The binder covers a surface made of a helix, several strands and the neighbouring loops of its target, a calcium/calmodulin-dependent protein kinase II association-domain-containing protein from Edwardsiella ictaluri. Aromatic side chains mix with charged ones across this patch.

Target sequence, possibly one domain of the protein: MKKIYLITVVSAWMVNPVSAATEQCVSVDPQQIAALFDQWNAALKTGDAQKVVDTYLPDAVLLPTVSAQTRYTQKERLDDFSYFLARKPVGVIDSRTIKIDCNTATDTGTYTFTFTFADRSSAAARYTFTYAWNGQTWKIATHHSSLMPSS

Starting sequence of the 94-residue minibinder: SKIDLDDEEDRKLYEEILELMGQIQEVIDEISEDDPEEKQNYKDLIILAILALKKGEREALEELGEIIKKILESGDIEKYQEDIREFLNKYFFV

Predicted starting complex, target first:
Amino acid sequence: MKKIYLITVVSAWMVNPVSAATEQCVSVDPQQIAALFDQWNAALKTGDAQKVVDTYLPDAVLLPTVSAQTRYTQKERLDDFSYFLARKPVGVIDSRTIKIDCNTATDTGTYTFTFTFADRSSAAARYTFTYAWNGQTWKIATHHSSLMPSS
Amino acid sequence: SKIDLDDEEDRKLYEEILELMGQIQEVIDEISEDDPEEKQNYKDLIILAILALKKGEREALEELGEIIKKILESGDIEKYQEDIREFLNKYFFV
Repeated sequence: MKKIYLITVVSAWMVNPVSAATEQCVSVDPQQIAALFDQWNAALKTGDAQKVVDTYLPDAVLLPTVSAQTRYTQKERLDDFSYFLARKPVGVIDSRTIKIDCNTATDTGTYTFTFTFADRSSAAARYTFTYAWNGQTWKIATHHSSLMPSS
Repeated sequence: SKIDLDDEEDRKLYEEILELMGQIQEVIDEISEDDPEEKQNYKDLIILAILALKKGEREALEELGEIIKKILESGDIEKYQEDIREFLNKYFFV
């Protein structure tokens, strides 16, 4: 007697159900979050505004250092960085506090830009970068910068 | 506010910046090769004028025009480096 077994689909038993996207927190440490600034700063040094904008989420919010106008779009950020990069900016972190949560992180502190175009000057500012995991990499979700108060 | 080249006053402002750029070029041509940093400072000022024209903001063009006139009248771009820095921070900062 040869018993023929009907192959039923049992692949459901081999797959753990996932109830929603991003339920697990990706593993990250403060040094990996700090490196995101270094990537953004390296993009500035390329002189390519698109490379800078690529470090931001498509829906990122930028509150620029001097302009009163919040930037909500990639096109607005691209326009801003096209003029800023003409100054050949280089950023240096002066103080930093990093906080990590599930698939989000903040990097908050002060930084100084040095410029090598025209005026050869520097400017100190306060910053907050918020980062979000997009499923493949960390991107800037929000960026706030303001000049250090005078005196 | 954006300049409008159909407006007579905006067209005059635009043309004034172009004329000032020509005067900067004349200064560059007279700077000897023994001061390459000074020559580069004036070249950077031309580049800044081009960028300001492209950006097309009336207030920026007016302020830059006044800075350039002072530089050309004095013959001393080093004296106005703080004015250039303040201008760049006001109009060319993200």

Every structure and binding change described here is computed, and none is measured.

At the start, the binder's second helix lies against target Y83 and the target loop around F117. Its fourth helix meets the same loop and target R87, while its tail, F92, F93 and V94, rests among the target's aromatic rings. Each mutant is made from the running best, initially this design, and compared with it.

## Mutant 1

What does F92->H do in the binder's tail?

Prediction: The complex is predicted to be greatly destabilized, and F92 stays. The phenylalanine lies against target Y83 and R87, and its backbone hydrogen-bonds to R87. With histidine, the binder cannot be placed reliably. The smaller, more polar ring probably makes a poorer partner for these side chains.

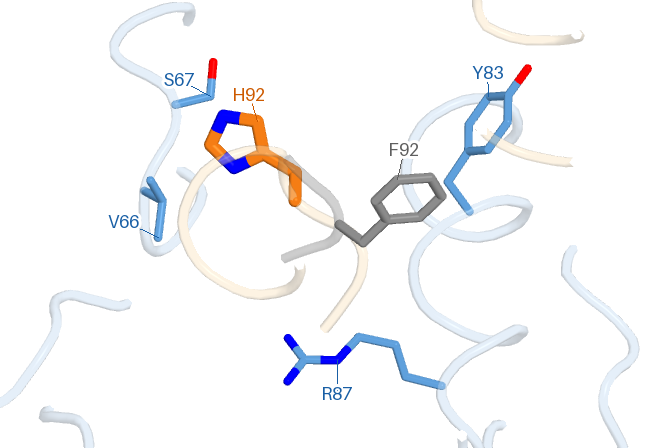
F92->H, overlaid on the earlier design's pose, with the old side chain gray, the new one orange, and target V66, S67, Y83 and R87 blue. These views use one predicted model apiece and draw its polar contacts as dashes; some don't hold up in repeat predictions, and the text doesn't count them.

## Mutant 2

How does K55->I, in the binder's second helix, fare?

Prediction: Predicted affinity falls, so the swap is dropped. Both side chains touch target Y83, leaving no lost partner to explain the result. A short, branched isoleucine may follow the ring less well than a flexible lysine.

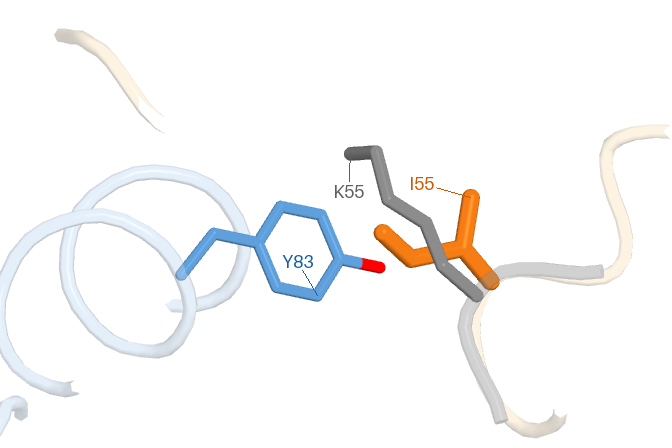
K55->I beside target Y83.

## Mutant 3

What follows from L51->I, one turn earlier in that helix?

Prediction: This mutant comes out behind, and L51 remains. Leucine contacts target F117, whereas isoleucine meets target Y83, and binder I84 loses touch with target A118. The two side chains are similarly hydrophobic, so the position of the branch is the likely cause.

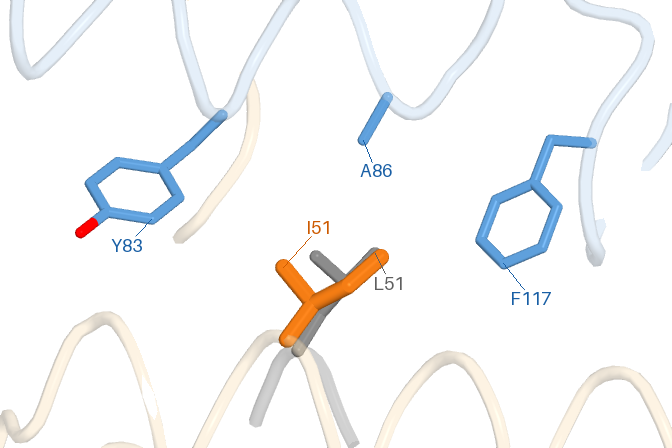
L51->I with target Y83, A86 and F117.

## Mutant 4

What happens when N89->P in the binder's fourth helix accompanies F92->W?

Prediction: The predicted effect is strongly negative, and neither swap is kept. Binder N89 and F92 both engage target R87, but the mutant has no dependable bound arrangement. Proline cannot supply asparagine's side-chain hydrogen bond and may distort the helix, while tryptophan may be too bulky. Either or both could be responsible.

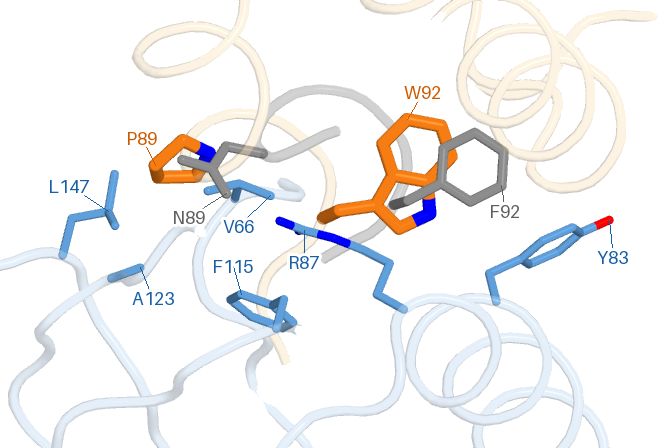
N89->P and F92->W with target residues including V66, Y83, R87 and F115.

## Mutant 5

How does the complex respond to V94->Y at the binder's C-terminus?

Prediction: Predicted affinity rises, making this the running best. Valine touches target D80, F81 and F84. Tyrosine gives up D80, keeps both phenylalanines and reaches target W40, F113, H143 and S145. It also hydrogen-bonds to target Y111, while the backbone bonds to target T65 persist. The larger ring appears to fill an aromatic pocket that valine only begins to enter, with a polar partner available for its hydroxyl.

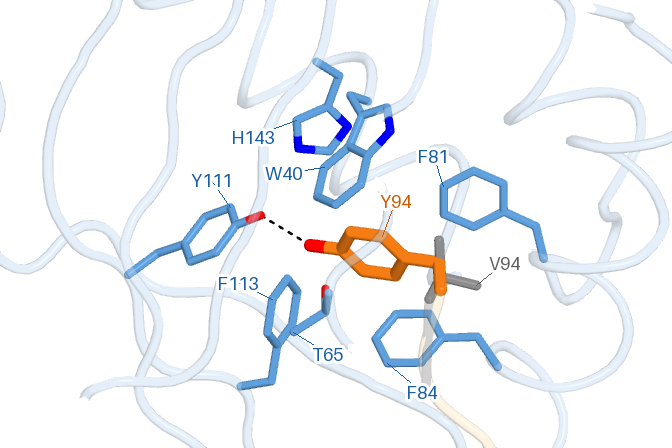
V94->Y among target W40, T65, F81, F84, Y111, F113 and H143.

## Mutant 6

What does L51->Y do in the binder's second helix?

Prediction: Predicted affinity is essentially unchanged, and leucine is retained. In the running best, L51 touches target A86 and F117, while tyrosine touches only A86. That contact with F117 may be dispensable, or the larger ring may compensate for its loss.

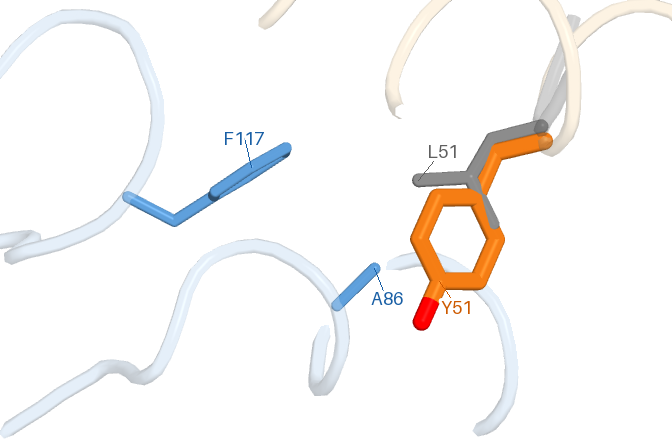
L51->Y with target A86 and F117.

## Mutant 7

Where does K55->R, exchanging one positive side chain for another, leave the binder?

Prediction: It comes out about level, so K55 stays. Arginine preserves the contact with target Y83, though the backbone hydrogen bond that K55 now makes to that residue disappears. In this setting the two long side chains seem roughly interchangeable.

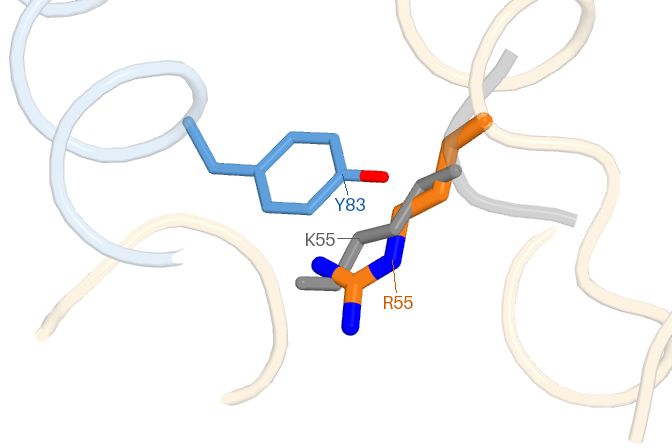
K55->R next to target Y83.

## Mutant 8

What is the joint effect of D44->T and I47->L in the binder's second helix?

Prediction: Predicted affinity falls sharply, and both swaps are discarded. D44 sits against target F117 and A118 and hydrogen-bonds to the A118 backbone, whereas threonine only grazes them and loses the bond. L47 maintains isoleucine's contact with F117, and binder F93 parts from target A123. The looser hold at position 44 is a plausible cause, although neither swap is tested alone.

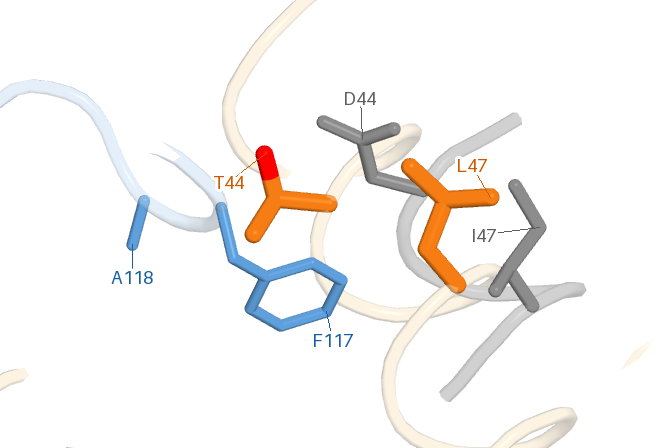
D44->T and I47->L with target F117 and A118.

## Mutant 9

How do N41->W and D44->E, early in the same helix, fare together?

Prediction: The pair is predicted to stabilize the complex, and both enter the running best. N41, which hydrogen-bonds to target R120 in the starting design, has no stable partner by this stage. Tryptophan spreads across target A118, D119 and R120. Glutamate preserves aspartate's contacts with target F117 and A118, including the hydrogen bond. The broad ring may help by covering more of the loop, but its share cannot be separated from glutamate's.

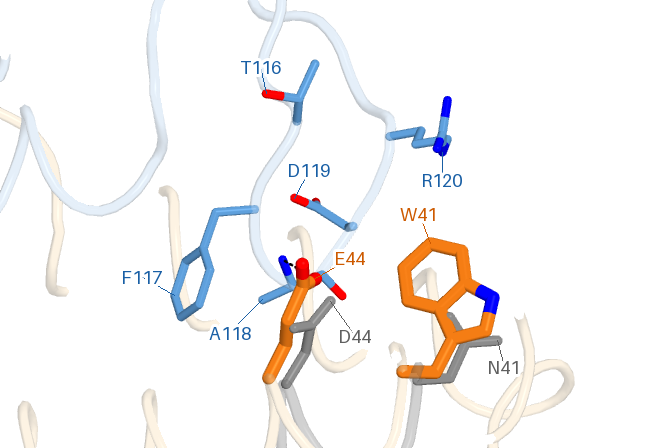
N41->W and D44->E along target T116, F117, A118, D119 and R120.

## Mutant 10

What comes of combining M21->I, in the binder's first helix, with K55->R?

Prediction: The combination has a negative predicted effect and is set aside. Neither residue at position 21 consistently touches the target, so any influence there is probably indirect, perhaps through the binder's fold. R55 again meets target Y83 without lysine's backbone hydrogen bond. The contacts do not settle which swap matters.

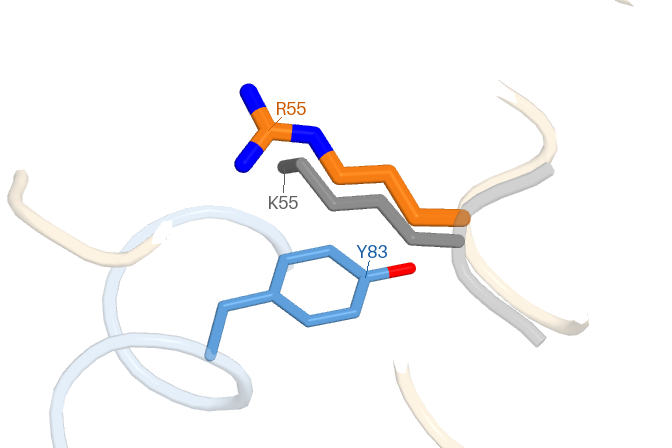
The K55->R swap with target Y83.

## Mutant 11

What do R85->K and L88->F do in the binder's fourth helix?

Prediction: The mutant comes out far behind, leaving the running best intact. R85 and L88 both touch target D119, and neither replacement does. Lysine keeps target S121 and bonds to the S122 backbone. Phenylalanine gains target F117 and A118 but loses the backbone hydrogen bond to target R87.

Elsewhere, binder W41 loses target A118 and D119, and binder K55 loses its bond to target Y83. The new contacts seem to come at the cost of the wider fit.

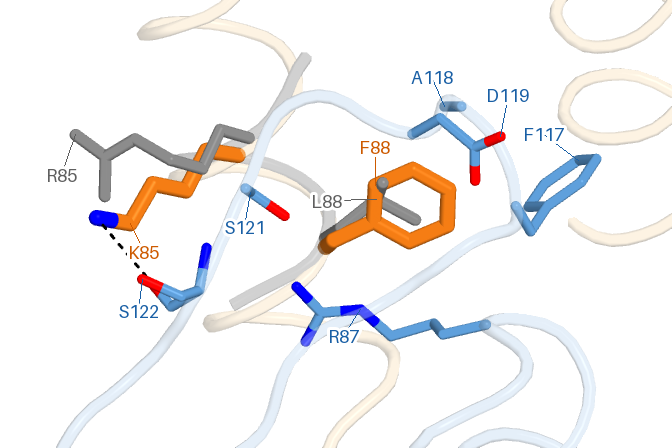
R85->K and L88->F with target R87, F117, A118, D119, S121 and S122.

## Mutant 12

How does the binder fare with K55->M and Y94->H?

Prediction: These swaps are predicted to destabilize the complex severely, and neither is adopted. No trustworthy placement emerges, so the new contacts are unknown. Histidine probably cannot match tyrosine's filling of the pocket or its reach to target Y111, while methionine removes a charge beside target Y83. Their separate effects are unresolved.

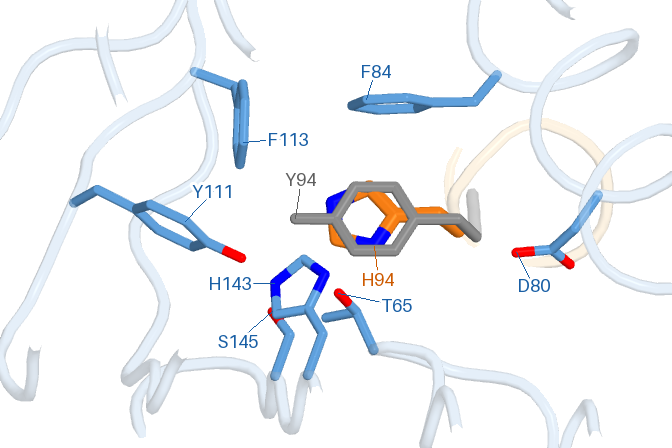
Y94->H with target T65, D80, F84, Y111, F113, H143 and S145.

## Mutant 13

What does K55->R do alone, now that the binder carries W41 and E44?

Prediction: Predicted affinity falls, and lysine stays. Arginine still touches target Y83 but lacks the backbone hydrogen bond, and binder W41 loses its contacts with target A118, D119 and R120. A swap that is neutral in mutant 7 may cost more here because it shifts the helix that now carries the tryptophan.

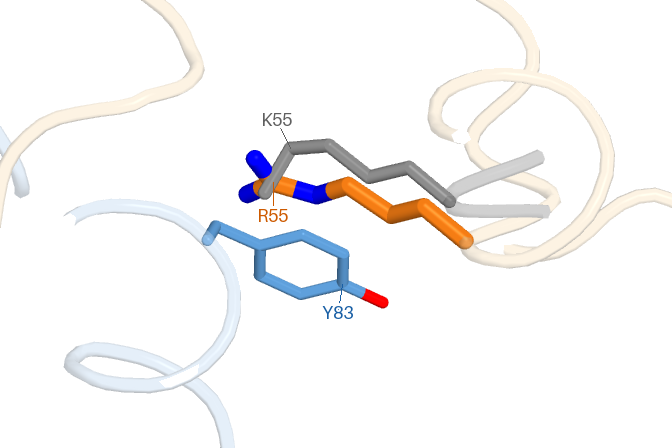
K55->R alongside target Y83.

## Mutant 14

What results from pairing L45->Q with K55->R in the binder's second helix?

Prediction: The pair comes out ahead and becomes the running best. L45 has no lasting target contact, but glutamine touches target A118 and hydrogen-bonds to its backbone. R55 stays against target Y83, without lysine's backbone bond, and now forms a salt bridge with target D79.

Binder L48 gains target A86 and A118, and binder F92 gains A86. Binder I84 loses A118, and F92 loses its backbone bond to target R87. Since K55->R alone is unfavorable on the same design, Q45 appears to make the difference, perhaps by seating the helix so that arginine reaches D79. Q45 is not tested alone.

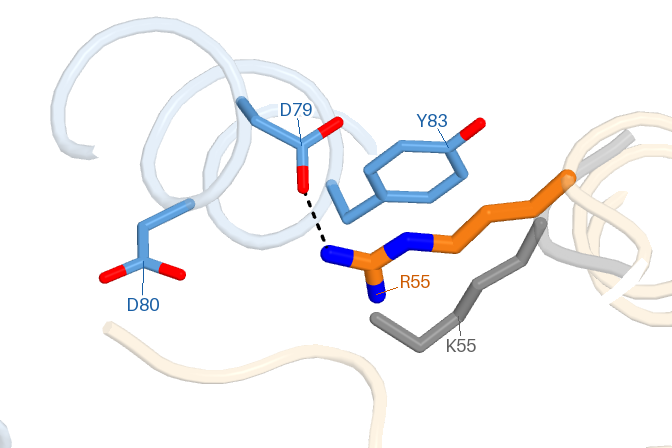
K55->R with target D79, D80 and Y83.

## Mutant 15

How does R55->Y in the binder affect the complex?

Prediction: The predicted effect is large and negative, so R55 is kept. Tyrosine still meets target Y83 but cannot form the salt bridge with target D79. Binder Q45 also loses its hold on target A118, and binder L48 leaves target A86. This suggests that the contacts along the helix support one another.

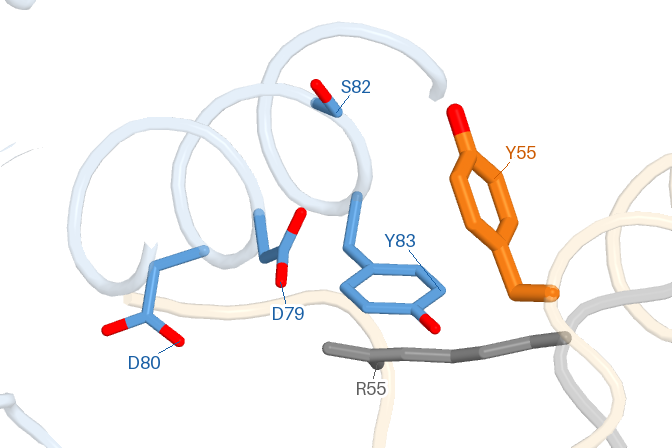
R55->Y with target D79, D80, S82 and Y83.

## Mutant 16

What happens with E44->R and L48->D in the binder's second helix?

Prediction: Predicted affinity falls steeply, and both swaps are rejected. E44 hydrogen-bonds to the backbone of target A118, and L48 nestles against target A86, F117 and A118. The mutant's position on the target is uncertain. Arginine cannot accept a hydrogen bond as a carboxylate does, and aspartate would bring a charge to a nonpolar patch, so either could disrupt the fit.

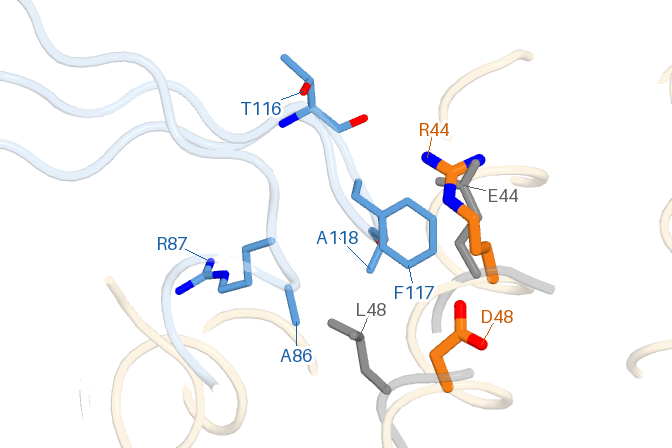
E44->R and L48->D, overlaid on the earlier design's pose, with target A86, R87, T116, F117 and A118.

## What this target wants

The overall best is mutant 14, which comes out far ahead of the start in the prediction and has a confidently modelled interface. It carries N41->W, D44->E, L45->Q, K55->R and V94->Y.

Final sequence: SKIDLDDEEDRKLYEEILELMGQIQEVIDEISEDDPEEKQWYKEQIILAILALKRGEREALEELGEIIKKILESGDIEKYQEDIREFLNKYFFY

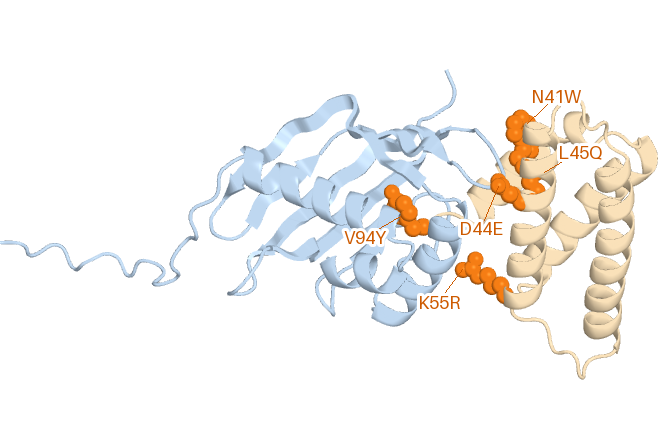
The final complex, with the target pale blue, the binder pale orange and side chains that differ from the start as orange spheres.

The predictions favor an aromatic binder tail: F92 against target Y83 and R87, F93 among target F84, F113 and F115, and Y94 reaching into the pocket to bond with target Y111. V94->Y is the only swap that raises predicted affinity on its own.

Along the binder's second helix, they favor a broad ring at 41 together with a carboxylate at 44, and nonpolar side chains at 47 and 48 against target F117. Arginine at 55 is favored only alongside glutamine at 45, the two reaching target D79 and the A118 backbone respectively. On the fourth helix, they favor keeping R85 by target S121, and L88 and N89 by target R87.

The predictions argue against histidine at binder position 92, isoleucine at 51 or 55, and tyrosine at 55. Proline at 89, tryptophan at 92, histidine at 94, threonine or arginine at 44, aspartate at 48, and lysine at 85 with phenylalanine at 88 also look risky, though that evidence comes only from paired swaps.